Engineer: The target is the GSKIP domain-containing protein from Araneoidea: MEMDLPVGKRENELWIDWKEEAVFVIRDVGFAVKDIAISTKIPQTQTEIYLNVETKEGQKLCVELSSYGFKVVSDCFDKVNEFYEDQTYYETFYALMDKYSSQFRECFAAALEKKLSQLTS

The starting nanobody, numbered sequentially along its chain, is: QVQLQESGGGLVQPGGSLRLSCAASGFTSRVSLGSWVRQAPGEGREWVSRISLITGAKYYADSVKGRFTIARDNVKNTLYLLMDSLKSDDTAVYYCARLTFDRETGRKDVYWGQGTQVTVSS

A model of the two together, with the target as the first chain:
Amino acid sequence: MEMDLPVGKRENELWIDWKEEAVFVIRDVGFAVKDIAISTKIPQTQTEIYLNVETKEGQKLCVELSSYGFKVVSDCFDKVNEFYEDQTYYETFYALMDKYSSQFRECFAAALEKKLSQLTS
Amino acid sequence: QVQLQESGGGLVQPGGSLRLSCAASGFTSRVSLGSWVRQAPGEGREWVSRISLITGAKYYADSVKGRFTIARDNVKNTLYLLMDSLKSDDTAVYYCARLTFDRETGRKDVYWGQGTQVTVSS
Repeated sequence: MEMDLPVGKRENELWIDWKEEAVFVIRDVGFAVKDIAISTKIPQTQTEIYLNVETKEGQKLCVELSSYGFKVVSDCFDKVNEFYEDQTYYETFYALMDKYSSQFRECFAAALEKKLSQLTS
Repeated sequence: QVQLQESGGGLVQPGGSLRLSCAASGFTSRVSLGSWVRQAPGEGREWVSRISLITGAKYYADSVKGRFTIARDNVKNTLYLLMDSLKSDDTAVYYCARLTFDRETGRKDVYWGQGTQVTVSS
């Protein structure tokens, strides 16, 4: 049996708030990039939001965040290039950055190792 | 087929703690959101917490913020609700739910567990 919305009847509690998702990503990964921010020039919608990312290596990316996952939409800020060579939707921001930034991979691996050592108690 | 199975409910004293688990199997579509919802006797359903399975973002109802923690284990495909400082008004049946997204069709579906009883006796 398929159920309706939870008690409280706030429809936005059953779908994803893309601005809040983007803010969480920025807070979670900011230590491992040179810069990351929500694009103010590409309008967000109820189905996607765009992030401008500069890797520690200096590579600029514009990244779409949606229910499809994470996709690089251009190699510069605030631009969507429909014909960008990488059409992959990555499952996580980390999977995307594993391709685009070795310094991100190194920073993330070091941070994960530290957190795991704190949980083994 | 998709199955969600809650466990970990029970009888506890006020101030006590419980850990609820929601094991999932049979999903073929991307799971985008995990959620806990509760229903007290004679009441409607009240959402409690949710977690984005895309970003890991966590959300809590004001009534449980600071006391409950949502967590996930992607290897075990299991969602948790860690409940501390339980009060008598936390007594309810707790349901887990998952929102899926089909990348081929754009279709969204919601799946619900059977529920697990939590009773906080005063």

Analyst: All structures and binding effects here are computed predictions, not measurements.

Engineer: What does S52M+Y59R+R103Y, spanning CDR2 and CDR3, do?

Analyst: It is predicted to bind far worse than the start, our reference. Binder S52 and Y59 originally hydrogen-bond to target E21, while binder R103 forms a salt bridge with target E91. The variant has no reliable pose. Losing these polar partnerships is a plausible cause, but no single change can be blamed.

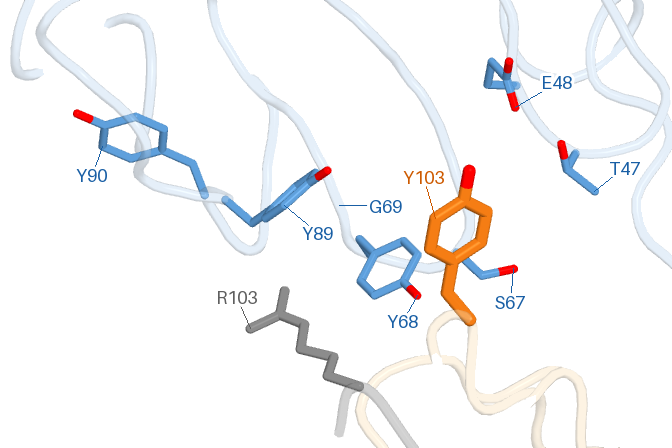
R103Y is overlaid on the reference pose near target S67, Y68 and Y89, with the old side chain gray, the new one orange and target residues blue. Each close-up shows one of several predicted models, with close polar atoms joined by dashes; the text counts only contacts that most of the models share.

Engineer: And I54L+T55F in CDR2?

Analyst: Predicted binding is far worse, with no dependable pose. In the reference, binder I54 rests against target W18 and S67, and binder T55 hydrogen-bonds to target E21 while touching V25 and L65. Phenylalanine lacks threonine's hydroxyl and may be too bulky, though leucine's different branching could also matter.

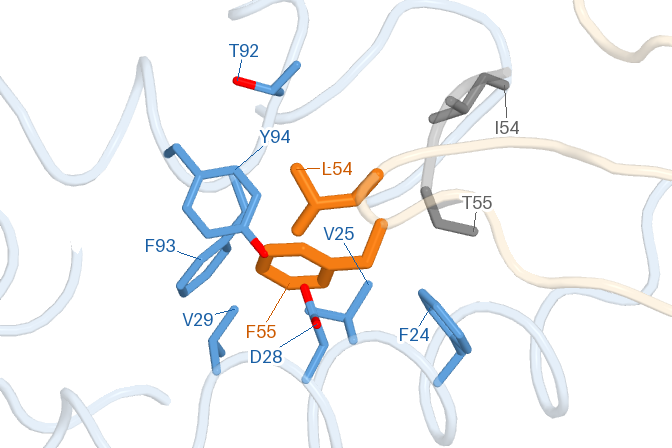
I54L+T55F is overlaid on the reference pose near target F24, V25 and F93.

Engineer: What about K108R+V110T in CDR3?

Analyst: This design is predicted to bind better and becomes the reference. Neither residue at binder position 108 holds a steady contact. Binder V110 only grazes target E2, whereas T110 packs against target L14 in a shifted pose. That contact may help, but the changes are not separated.

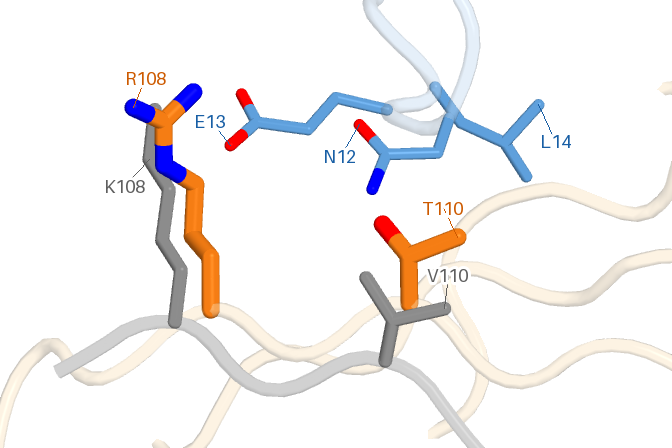
K108R+V110T is shown with target N12, E13 and L14.

Engineer: How does R50L+S52R+T55Y in CDR2 fare?

Analyst: It is expected to bind far worse and cannot be placed reliably. It replaces binder R50, which hydrogen-bonds to the backbone of target W15, and both small hydroxyl residues bonding to target E21. Larger side chains probably fit poorly against that target helix.

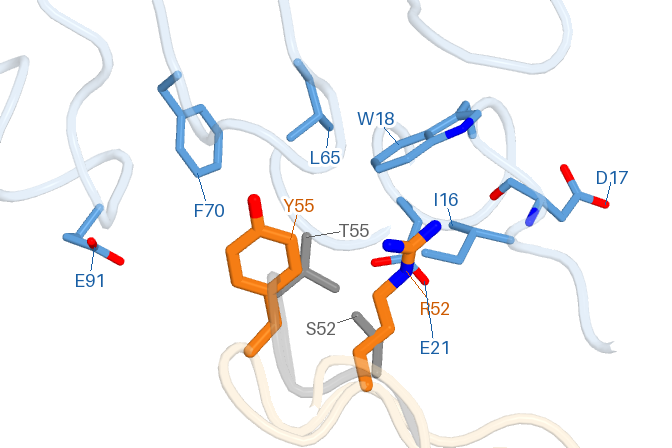
S52R+T55Y is overlaid on the reference pose near target W18, E21 and L65.

Engineer: What happens with R103V alone?

Analyst: The prediction is worse binding. Valine still packs against target Y68, but cannot reproduce arginine's hydrogen bond to that residue's backbone or its salt bridge with target E91. Binder R30 also loses its bridge to E91. These polar losses probably cost something in this setting.

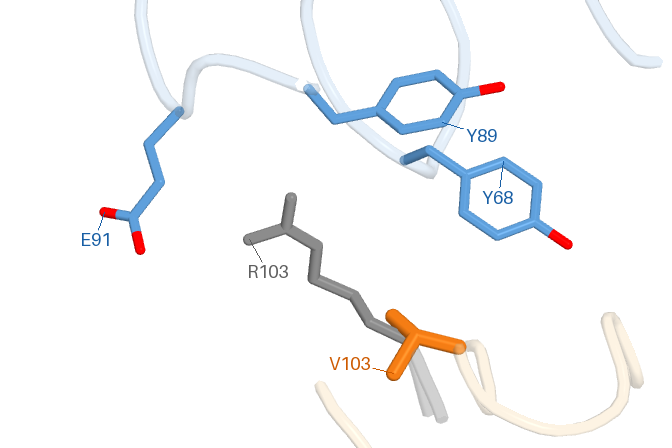
R103V is shown with target Y68, Y89 and E91.

Engineer: And S52N+T55R+R103V?

Analyst: It is predicted to bind far worse, without a trustworthy pose. The drop exceeds that of R103V alone, suggesting further harm from replacing binder S52 and T55. Arginine could pair with target E21 in principle, but short hydroxyl side chains may suit the geometry better.

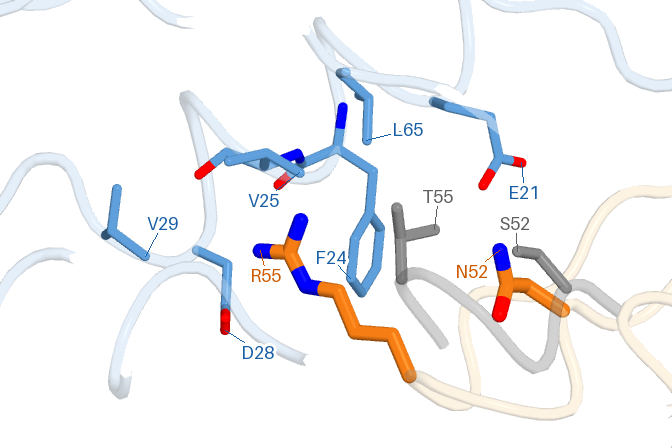
S52N+T55R is overlaid on the reference pose near target E21, F24 and V25.

Engineer: What about S29N+A57G+R103V, one change in each CDR?

Analyst: Modelled binding is better, and all three enter the reference. Binder position 29 has no steady contact before or after, while G57 and V103 only brush target F24 and Y68, respectively, where their predecessors packed. The pose shifts: binder R30 loses its bridge to target E91 but hydrogen-bonds to the backbone of target Y68, and binder Y59 gains a bond to the backbone of target E20. Since R103V alone is unfavorable, one or both companions presumably compensate, perhaps by letting the loops resettle.

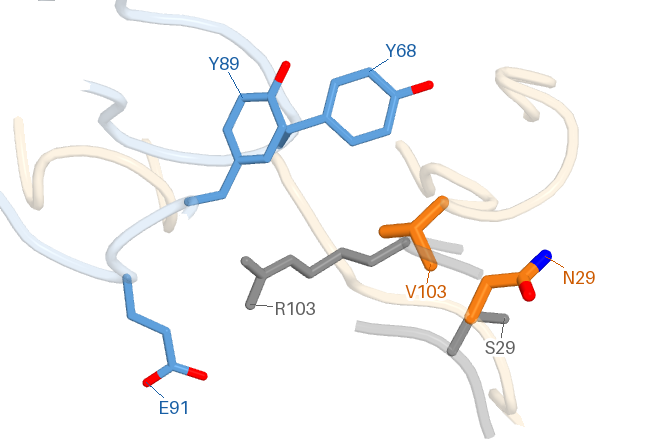
S29N+R103V is shown with target Y68, Y89 and E91.

Engineer: What does F101S do in CDR3?

Analyst: This single change makes predicted binding far worse. Binder F101 lies against target S67 and Y68, and with serine no convincing pose emerges. The large ring likely supplies packing against this target loop that a small polar group cannot.

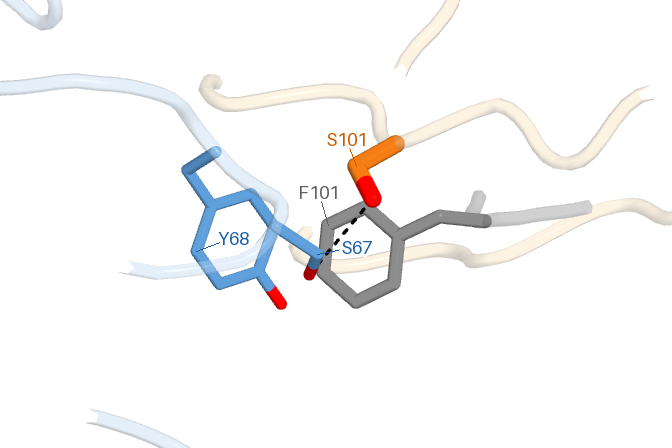
F101S is shown with target S67 and Y68.

Engineer: And R108K, restoring the lysine?

Analyst: Predicted binding is about the same, so R108 stays. The arginine sits near the like charge of target R10, while lysine skims target Q46, T47 and S67. Binder R45 gains packing with target L5, and binder Y59 loses its bond to the backbone of target E20. These differences may offset each other.

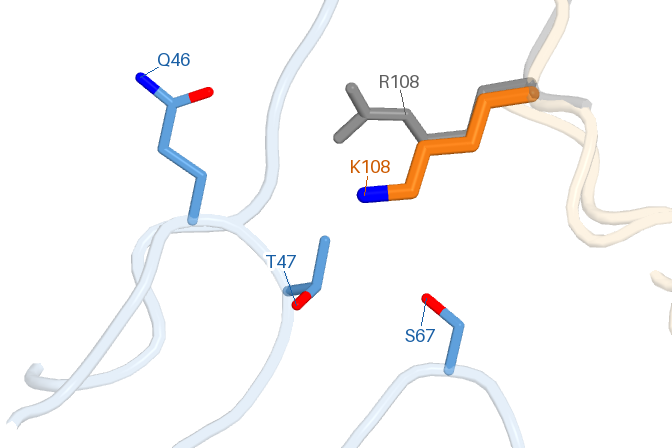
R108K is shown with target Q46, T47 and S67.

Engineer: How about G34E in CDR1?

Analyst: It is predicted to bind better and is carried into the reference. Neither glycine nor glutamate makes a steady target contact, so the contacts do not explain the gain.

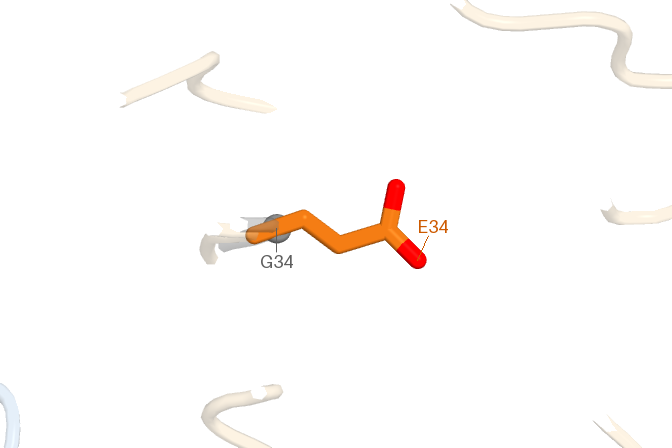
G34E is shown with no target residue close enough to draw.

Engineer: And S35R, next door?

Analyst: Computed binding is far worse. Both serine and arginine touch target L14, but the pose moves. Binder A97 loses target L14, and the binder's framework W112 loses its packing and hydrogen bond with target N12. The long, charged side chain may crowd its neighbors off this target loop.

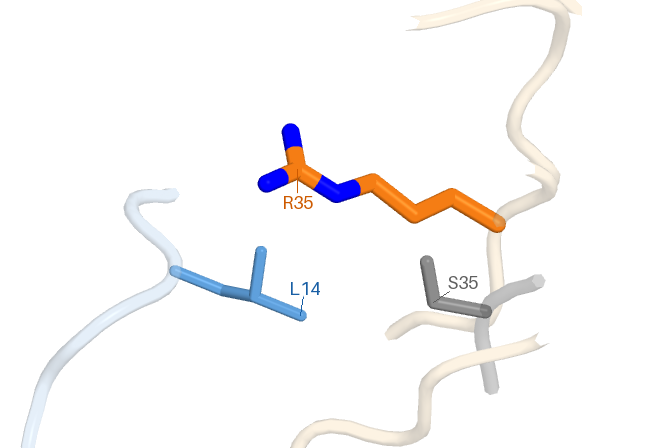
S35R is shown with target L14.

Engineer: What does L99I+F101I do in CDR3?

Analyst: The pair is predicted to bind far worse. Binder position 99 keeps target L14 but loses I16, and position 101 keeps target S67 but loses Y68. As the pose shifts, binder S35 and A97 leave target L14, and binder T110 leaves target E13. Both replacements are hydrophobic, so shape and reach appear to matter, though neither change is isolated.

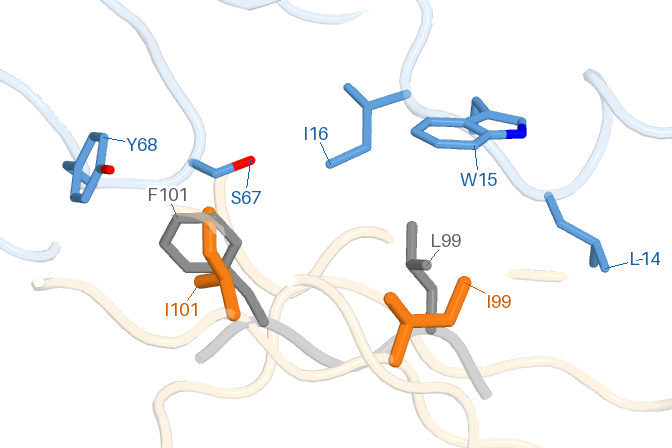
L99I+F101I is shown with target L14, I16, S67 and Y68.

Engineer: What about S32I in CDR1?

Analyst: Expected binding is essentially unchanged, and the reference stands. Serine lightly touches target I16 and S67, whereas isoleucine packs against I16. However, binder R30 loses its hydrogen bond to the backbone of target S67, and binder I54 loses its packing there. The trade seems roughly even.

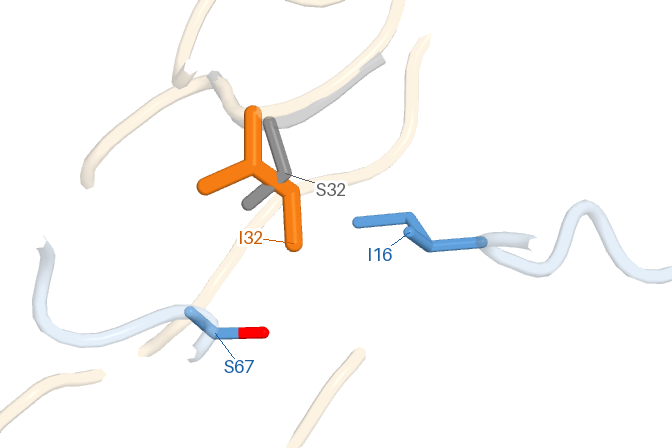
S32I is shown with target I16 and S67.

Engineer: And S35A+A97S, across CDR1 and CDR3?

Analyst: It is predicted to bind about as well as the reference and is not kept. Both binder positions pack against target L14 before and after. Small size may matter more than which one carries a hydroxyl.

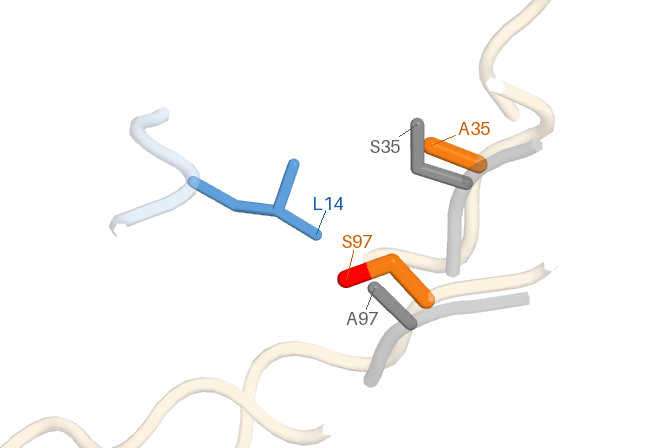
S35A+A97S is shown with target L14.

Engineer: How does A97I+R98F in CDR3 fare?

Analyst: Worse binding is predicted. Binder I97 retains alanine's contact with target L14, while F98 loses arginine's faint touch there. In the shifted pose, binder framework residues R45, Y95 and W112 gain target P6, M3 and L5, respectively, but binder L33, S35 and L99 all lose target L14. Added bulk plausibly disturbs the cluster around that leucine.

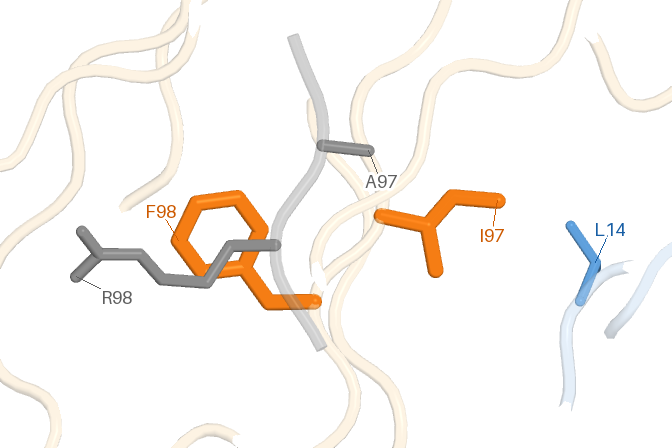
A97I+R98F is shown with target L14.

Engineer: Which design ranks highest overall?

Analyst: The one carrying S29N+G34E+A57G+R103V+K108R+V110T, which has a confidently modelled interface and is predicted to bind far better than the start: QVQLQESGGGLVQPGGSLRLSCAASGFTNRVSLESWVRQAPGEGREWVSRISLITGGKYYADSVKGRFTIARDNVKNTLYLLMDSLKSDDTAVYYCARLTFDVETGRRDTYWGQGTQVTVSS

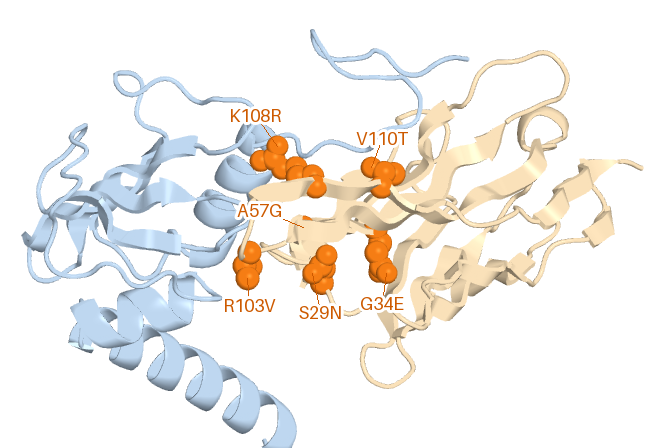
The final complex shows the target in pale blue and the binder in pale orange, with side chains that differ from the start as orange spheres.

Engineer: What does this target want from a binder?

Analyst: At the target's helix, the predictions favor hydroxyl groups from binder S52, T55 and Y59 bonding to target E21, with positive binder R50 pairing with target E20. Around target L14, they favor small residues at binder positions 35 and 97, leucines at 33 and 99, and threonine at 110, with binder W112 holding nearby target N12. At target S67 and Y68, they favor the ring of binder F101 and hydrogen bonds from binder R30 to the backbone, with binder I54 packing against target W18 and S67.

They also favor binder E34, for unclear reasons, and V103 only alongside N29 and G57 among these designs. They argue against bulky replacements facing target E21, crowding around target L14, and removing the ring at binder position 101.